The binder covers a mostly helical patch on its target, a subunit of a meta-cleavage enzyme from Pseudomonadota. Proline rings and a leucine offer nonpolar surface there, among polar and charged side chains that can form hydrogen bonds. The binder is an antibody Fv, and residues are numbered sequentially along each chain.

Target sequence: MARYEVDRLIQDMSKKEGLIGRVIDTPSDVFEEYGLTPPERTALLEGTPQALASIGVHPILQMHYLMYKNPEMATHVSIKDYSDMLKGGA

Starting design: VH: QVQLQESGPGLVKPSQTLSLTCSFSGFSLSDSYVAVGWIRQPSGKGLEWLAHIDWKDNKYYNPSLKSRLTISKDTSKNQVSLKITSVTAADTAVYFCAHIFEDTLSLHYWGQGTLVTVSS VL: DIQMTQSTSSLSASVGDRVTITCRASQSINDKLNWYQQKPGKAVKLLIYYADSLKSGVPSRFSGSGSGTDYTLTISSLQQEDFATYFCQQFEGSPLTFGQGTKLEIK

Folding the sequences together gives this model.
Amino acid sequence: MARYEVDRLIQDMSKKEGLIGRVIDTPSDVFEEYGLTPPERTALLEGTPQALASIGVHPILQMHYLMYKNPEMATHVSIKDYSDMLKGGA
Amino acid sequence: QVQLQESGPGLVKPSQTLSLTCSFSGFSLSDSYVAVGWIRQPSGKGLEWLAHIDWKDNKYYNPSLKSRLTISKDTSKNQVSLKITSVTAADTAVYFCAHIFEDTLSLHYWGQGTLVTVSS
Amino acid sequence: DIQMTQSTSSLSASVGDRVTITCRASQSINDKLNWYQQKPGKAVKLLIYYADSLKSGVPSRFSGSGSGTDYTLTISSLQQEDFATYFCQQFEGSPLTFGQGTKLEIK
């Protein structure tokens, strides 16, 4: 399970207007505001399913974060599809 | 998919300037907290960090070599270059470039390396 | 400069063994340590960053531990593809420095 600061950031990205854009454009300010640790920041910047899993992010939150960073993903990805990707990578 | 590739002269004569270019894809040096750096490895020996340049154009050099090193980037071409002046046989090595995440100074992706030999 | 020492230059083990590789810093480095794998003819691979964080795509049999000056890389069940040289690297201080490497040979 990820630290609640990481989970809070990912959840807030769906709720707070403009936060997705800030994470893409000026992530360092956001990561500092949320008190993220250096390895958490590195994993979020790497932005792969395996990196997010390595810091304990739940698969649903992983999918949300990846969709926010990669809008093209939202066209063809479901929770079921994402779970299948993790089995191949776990 | 992140990829990096080094290119260099292969053979350089002593006292000349060694010029290396790292061409990369799958990321940009405009991405926050990303850097590209250079590491070398003489035959059968350990790894030595030389320099890196970050997304804000800050440049970091190994102090023992700083007077001979110049690192630069061309963000639009996805390239980073390193120059080493006044080379000697001690500069013979495989030269690697690498993608670095600055928060952990972790060299997440490396090129295959390019051999540079300094010989008369 | 912070010196990184890998006291074992070469290590032999069998497939299935648990293997540990050690790295010691000349001063406390506060977990600011990364581990790499190098195989001939291939790009160097990051395995572990910040002492114990596993890079994406690295098999879970690899793990890192340690604190202060003493750090270890562990392979819980050695596989044939794990034959390689392993390096630690610190980032507590400049210059960034690497251990001299531990070559793992599979019997």

At the outset, heavy-chain loop CDR-H3 lies along the target helix bearing Pro38, Arg41, Thr42, Leu45 and Glu46, while CDR-H1 reaches target Pro27 and Ser28. Light-chain CDR-L2 spans the target surface from Pro38 and Pro39 to Gln50 and Ala51. Nothing was measured: all structures and outcomes here are computed predictions.

## Candidate 1: heavy-chain His108

The starting design is the current lead. This candidate has asparagine in place of heavy-chain His108, which rests against target Glu46 and hydrogen-bonds to it. It underperforms in silico. No reliable pose emerges, so its contacts are unknown, but the shorter asparagine may fail to reach the glutamate.

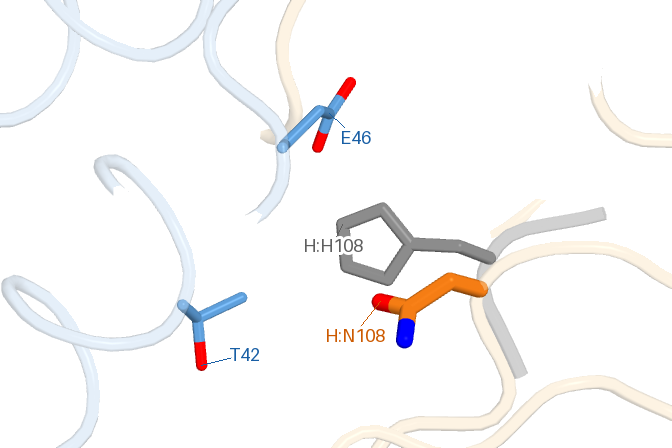
Asparagine (orange) in place of heavy-chain His108 (gray), with target Thr42 and Glu46 (blue). Each close-up shows one of several predicted models, with close polar atoms joined by dashes; a bond that most other predictions lack is treated as absent in the text.

## Candidate 2: heavy-chain Ser32 and light-chain Ser56

Lysine goes in place of heavy-chain Ser32, which touches target Pro27, and asparagine in place of light-chain Ser56, which hydrogen-bonds to target Glu46 and Thr48 and lies against Gln50 and Ala51. The pair is predicted to bind more weakly. The complex is too uncertain to interpret, though either small serine may occupy a site with little spare room.

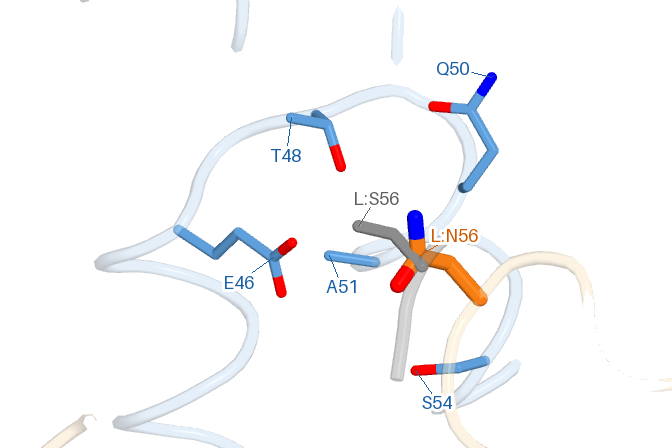
Asparagine in place of light-chain Ser56, with target Glu46, Thr48, Gln50 and Ala51.

## Candidate 3: heavy-chain Tyr109

Histidine stands in place of heavy-chain Tyr109, which only grazes target Glu46. Predicted binding is about the same, and the current lead stays. The histidine makes no consistent contact, while heavy-chain Tyr33 gains a hydrogen bond to target Ser28. Position 109 seems to contribute little in this setting.

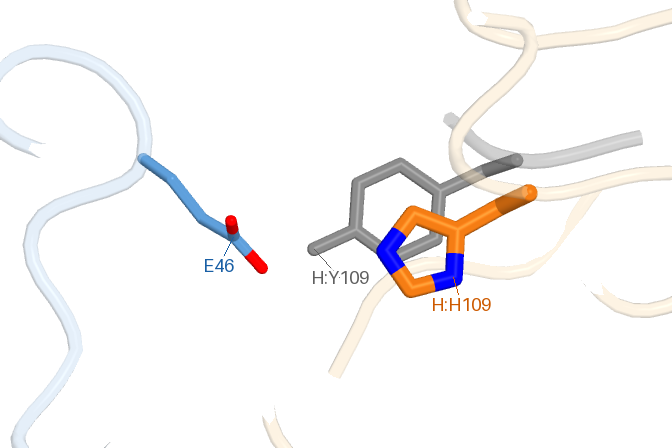
Histidine in place of heavy-chain Tyr109, with target Glu46.

## Candidate 4: heavy-chain Thr104 and light-chain Tyr49

Tyrosine in place of heavy-chain Thr104 comes with phenylalanine in place of light-chain Tyr49. The threonine touches target Pro38 and hydrogen-bonds to Thr42; Tyr49, a framework residue, leans on target Pro39 and Thr42. The combination is computed to be unfavorable. It yields no dependable pose, and either added bulk or a lost hydroxyl could be responsible.

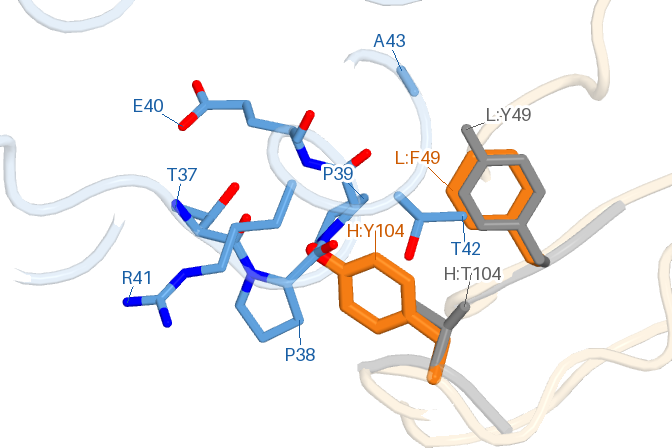
Tyrosine in place of heavy-chain Thr104 and phenylalanine in place of light-chain Tyr49, overlaid on the earlier pose with target Pro38, Pro39 and Thr42.

## Candidate 5: heavy-chain Asp103 and light-chain Ser53

Here lysine is in place of heavy-chain Asp103, which sits against target Pro38 and Arg41, and valine is in place of light-chain Ser53, which brushes target Pro39. The candidate is inferior by the score. Its placement is uncertain. A positive charge beside target Arg41 is a plausible liability, but the valine's effect cannot be separated.

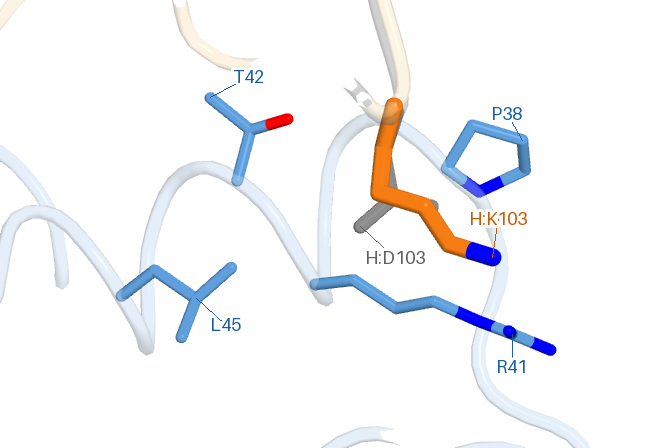
Lysine in place of heavy-chain Asp103, overlaid on the earlier pose with target Pro38 and Arg41.

## Candidate 6: heavy-chain Thr104

Leucine in place of heavy-chain Thr104 changes the residue that meets target Pro38 and hydrogen-bonds to Thr42. This design is predicted to bind worse. Its contacts cannot be assigned, but a leucine side chain forms no hydrogen bonds and needs more space, and either fact could explain the loss.

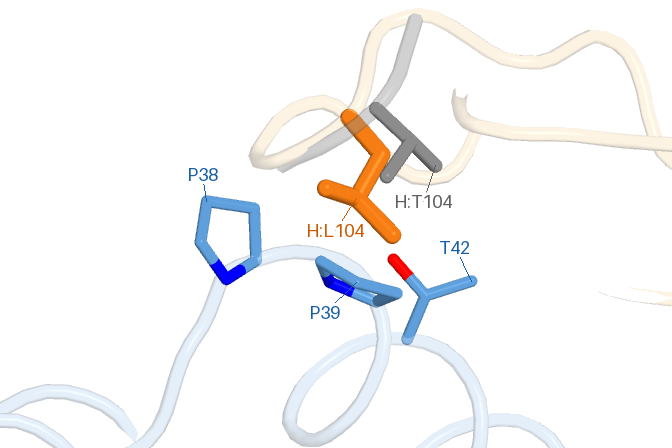
Leucine in place of heavy-chain Thr104, overlaid on the earlier pose with target Pro38, Pro39 and Thr42.

## Candidate 7: heavy-chain Ser32 and light-chain Ser53

The substitutions are tryptophan in place of heavy-chain Ser32, which contacts target Pro27, and glutamine in place of light-chain Ser53, at the edge of target Pro39. Together they underperform in silico, and no clear binding arrangement appears. Both large replacements for Ser32 accompany a loss, which suggests crowding, although neither is tested alone.

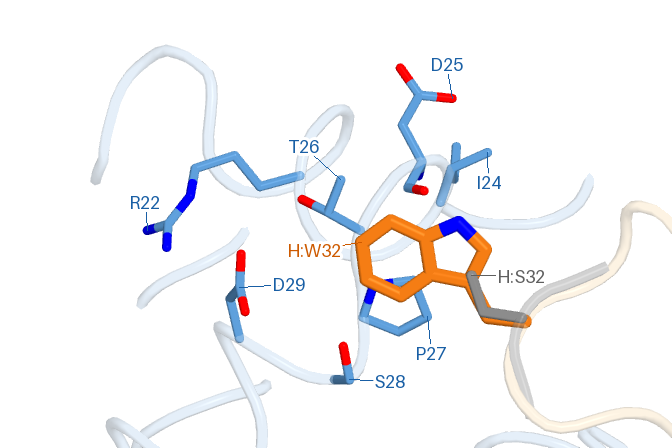
Tryptophan in place of heavy-chain Ser32, overlaid on the earlier pose with target Asp25, Pro27 and Ser28.

## Candidate 8: heavy-chain Thr104

Tyrosine in place of heavy-chain Thr104, the partner of target Pro38 and Thr42, now appears alone. Weaker binding is predicted, with no trustworthy pose. This substitution could therefore account for candidate 4, leaving the phenylalanine's effect unknown. Leucine and tyrosine together suggest that the site needs a compact residue with its hydroxyl near the backbone.

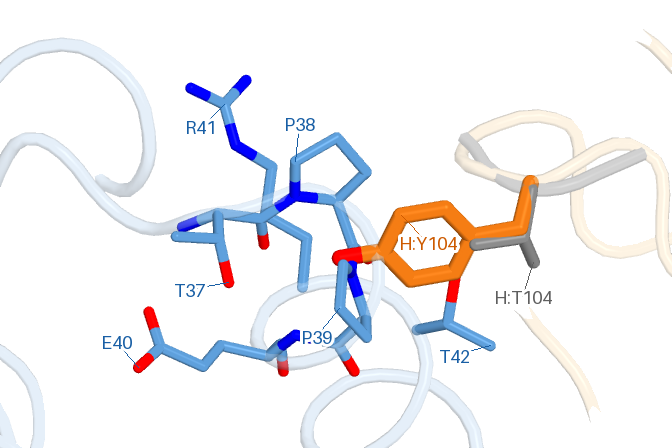
Tyrosine in place of heavy-chain Thr104, overlaid on the earlier pose with target Pro38, Pro39, Arg41 and Thr42.

## Candidate 9: light-chain Tyr50

Leucine sits in place of light-chain Tyr50, which covers target Pro38 and Pro39. By the score, the result is inferior. The new geometry is unresolved, but aromatic faces generally pair well with proline rings, and a branched aliphatic side chain probably covers them less effectively.

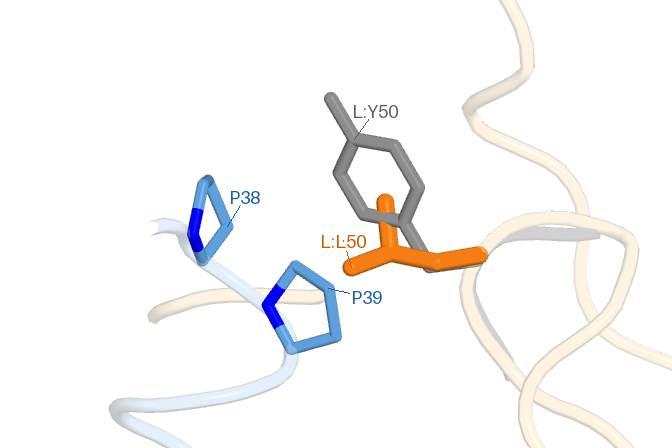
Leucine in place of light-chain Tyr50, overlaid on the earlier pose with target Pro38 and Pro39.

## Candidate 10: heavy-chain Phe101

This candidate carries leucine in place of heavy-chain Phe101, which lies across target Thr42, Leu45 and Glu46. The substitution is computed to be unfavorable. Without a reliable structure the reason is an inference: hydrophobicity alone seems insufficient, and spanning this stretch of helix may take a broad ring.

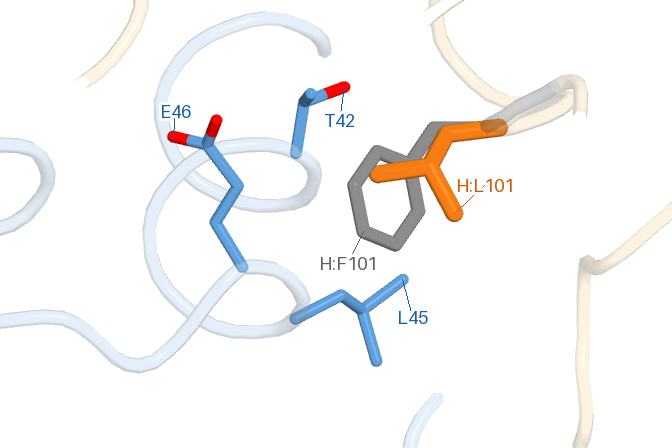
Leucine in place of heavy-chain Phe101, with target Thr42, Leu45 and Glu46.

## Candidate 11: heavy-chain Tyr33 and Ser106

Arginine goes in place of heavy-chain Tyr33, which contacts target Ser28 and Leu45, and tyrosine in place of heavy-chain Ser106, which skims target Thr42. The design is predicted to bind worse, so the starting design remains the current lead. The binder cannot be placed with confidence. Either the new charge or the extra bulk near the helix might interfere.

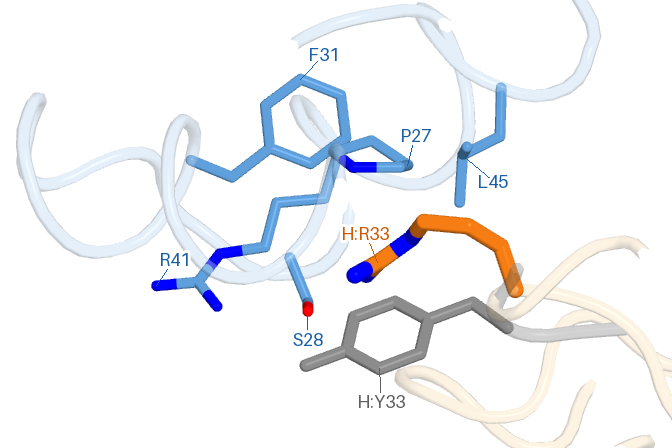
Arginine in place of heavy-chain Tyr33, overlaid on the earlier pose with target Ser28, Arg41 and Leu45.

## Candidate 12: light-chain Ser53

Threonine stands in place of light-chain Ser53, which scarcely reaches target Pro39. It outperforms the starting design in silico and becomes the current lead. Thr53 now rests against the proline, probably because its extra methyl group fills a small gap. Valine and glutamine appeared here only alongside other substitutions, so their own effects are unknown.

Elsewhere, light-chain Ser56 loses its hydrogen bond to target Thr48, and heavy-chain Tyr33 gains one to target Ser28. That same bond brought no evident benefit in candidate 3.

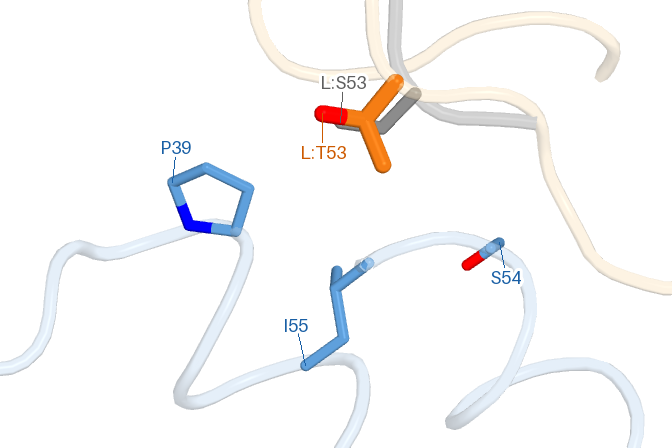
Threonine in place of light-chain Ser53, with target Pro39, Ser54 and Ile55.

## Candidate 13: heavy-chain Asp103

With light-chain Thr53 carried forward, glutamine goes in place of heavy-chain Asp103, the neighbor of target Pro38 and Arg41. The candidate is predicted to bind far more weakly, and it has no dependable pose. Glutamine is longer and neutral, so this result, like that with lysine, suggests that a short acidic side chain suits the spot beside the arginine.

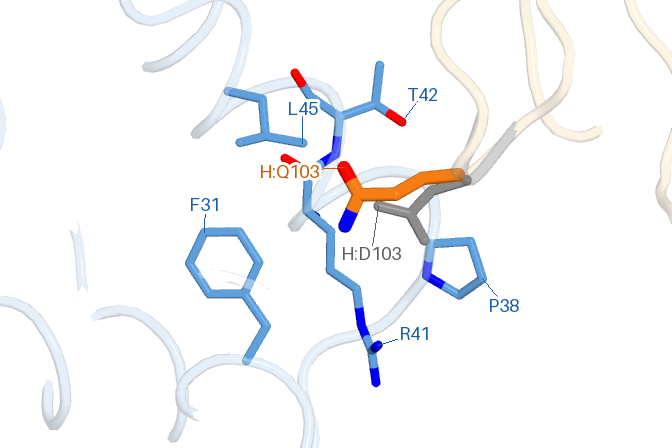
Glutamine in place of heavy-chain Asp103, overlaid on the earlier pose with target Pro38, Arg41 and Leu45.

## Candidate 14: heavy-chain Asp103 and light-chain Tyr50

Alanine in place of heavy-chain Asp103 is paired with isoleucine in place of light-chain Tyr50. Both original residues touch target Pro38; the aspartate also meets Arg41, and the tyrosine Pro39. The pair is far inferior by the score. Its contacts are indeterminate. Losing the acid and the ring may both matter, as candidates 13 and 9 suggest, but their shares are unknown.

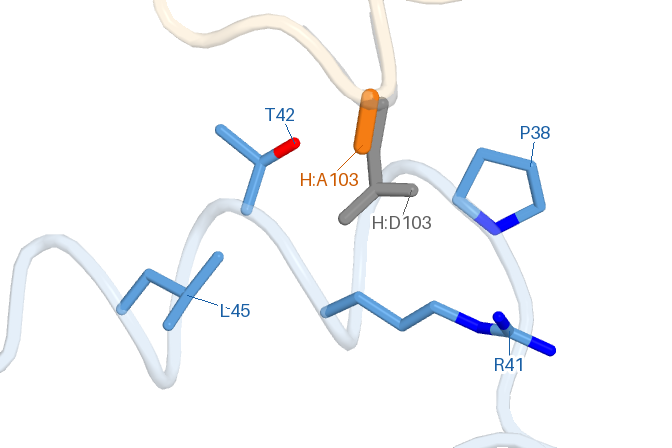
Alanine in place of heavy-chain Asp103, overlaid on the earlier pose with target Pro38 and Arg41.

## Candidate 15: heavy-chain Asp31 and light-chain Asn30

This design has lysine in place of heavy-chain Asp31 and aspartate in place of light-chain Asn30. Neither original residue contacts the target consistently. It is predicted to bind better, and both substitutions enter the current lead.

Lys31 just brushes target Asp25, while Asp30 finds no steady partner. Heavy-chain Ser32 loses its contact with target Pro27, and heavy-chain Tyr33 its hydrogen bond to target Ser28. Reversing the charge near Asp25 might help, but the contacts do not explain the gain, and neither substitution can be credited alone.

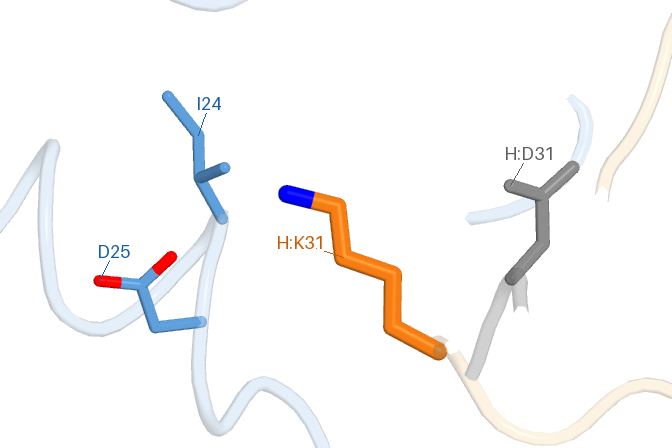
Lysine in place of heavy-chain Asp31, with target Ile24 and Asp25.

## Candidate 16: heavy-chain Tyr33

Glycine goes in place of heavy-chain Tyr33, which in the current lead lies against target Pro27 and Ser28. Tighter binding is predicted, making this the current lead.

Gly33 has only a glancing contact with target Leu45, but heavy-chain Ser32 returns to target Pro27 and hydrogen-bonds to Ser28. Removing the ring may let the loop settle closer, which the bulky arginine of candidate 11 presumably would not. Heavy-chain Lys31 also comes near target Lys69, a possible repulsion that does not cancel the gain.

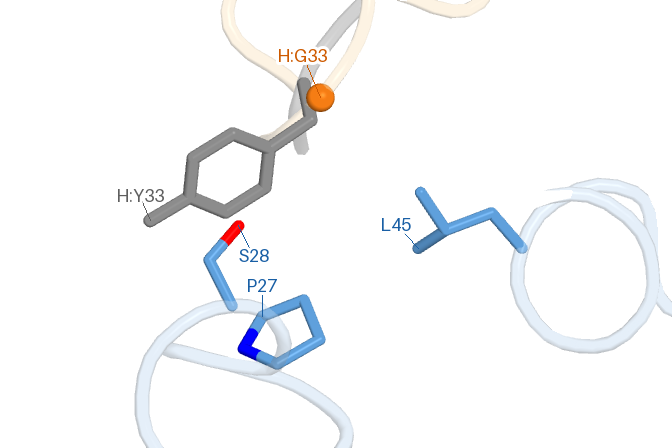
Glycine in place of heavy-chain Tyr33, with target Pro27, Ser28 and Leu45.

## Candidate 17: light-chain Ser56

Alanine stands in place of light-chain Ser56, which now hydrogen-bonds to target Thr48 and Gln50 and touches Gln50 and Ala51. The candidate is about level in silico, so serine is retained. Alanine keeps the packing but loses both hydrogen bonds. They apparently add little, perhaps because water can satisfy the same groups.

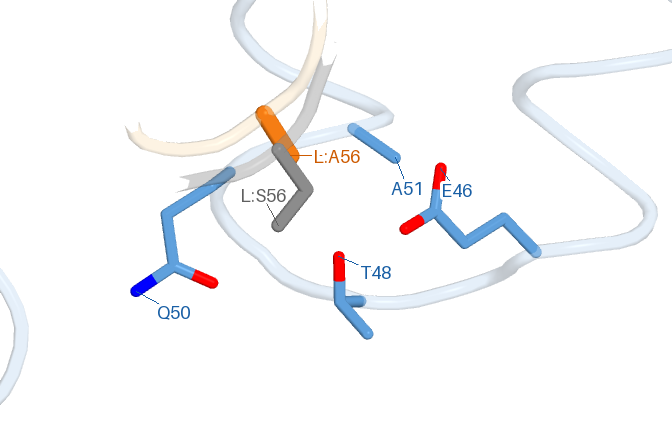
Alanine in place of light-chain Ser56, with target Thr48, Gln50 and Ala51.

## Candidate 18: heavy-chain Gly33 and light-chain Thr53

Tyrosine in place of heavy-chain Gly33 and serine in place of light-chain Thr53 restore two starting residues. The glycine grazes target Leu45, and the threonine rests on target Pro39. This candidate underperforms in silico by a wide margin and is dropped.

Tyr33 again covers target Pro27 and Ser28, heavy-chain Ser32 loses both, and Ser53 hardly reaches the target's Pro39. Light-chain Ser56 regains a hydrogen bond to target Glu46, and heavy-chain Lys31 moves away from target Lys69, without compensating. The result agrees with candidates 12 and 16, though it does not apportion the loss.

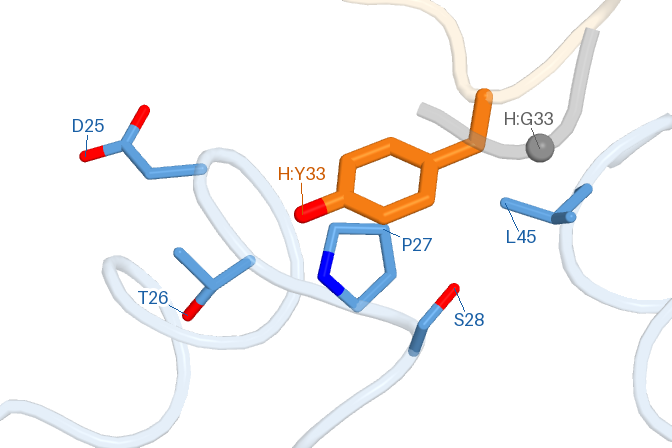
Tyrosine in place of heavy-chain Gly33, with target Pro27, Ser28 and Leu45.

## The resulting design

The best design overall is candidate 16: VH: QVQLQESGPGLVKPSQTLSLTCSFSGFSLSKSGVAVGWIRQPSGKGLEWLAHIDWKDNKYYNPSLKSRLTISKDTSKNQVSLKITSVTAADTAVYFCAHIFEDTLSLHYWGQGTLVTVSS VL: DIQMTQSTSSLSASVGDRVTITCRASQSIDDKLNWYQQKPGKAVKLLIYYADTLKSGVPSRFSGSGSGTDYTLTISSLQQEDFATYFCQQFEGSPLTFGQGTKLEIK

It carries heavy-chain Lys31 and Gly33 and light-chain Asp30 and Thr53. It is predicted to bind far better than the starting design, with moderate confidence in the interface. Its model also shows hydrogen bonds from heavy-chain Lys31 to the backbone of target Leu45, from heavy-chain Tyr109 to target Glu46, and between the backbone of light-chain Leu54 and target Ser54.

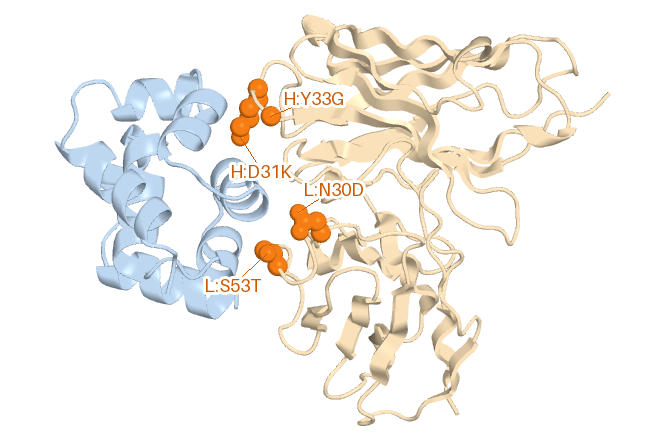
The whole final complex, with the target pale blue, the binder pale orange and side chains that differ from the start as orange spheres.

## What this target wants from a binder

The predictions favor a closely fitted CDR-H3 along the target helix. On the heavy chain, that means an aromatic ring at 101 over target Thr42, Leu45 and Glu46, a short acid at 103 beside target Arg41, a compact hydroxyl residue at 104 for target Thr42, and histidine at 108 for target Glu46.

Over target Pro38 and Pro39, they favor an aromatic residue at light-chain 50 and threonine at 53, alongside light-chain Tyr49, whose individual importance is untested. Near target Pro27 and Ser28, they favor small residues, with heavy-chain Gly33 apparently letting Ser32 make the contacts. Heavy-chain Lys31 and light-chain Asp30 are supported only as a pair, while light-chain 56 tolerates alanine and, in the starting design, heavy-chain 109 tolerates histidine.

The predictions argue against removing the acid at heavy-chain 103, enlarging heavy-chain 104, or exchanging the rings at heavy-chain 101 and light-chain 50 for aliphatic side chains. Bulk also appears unfavorable at heavy-chain 33 and, less certainly, at 32.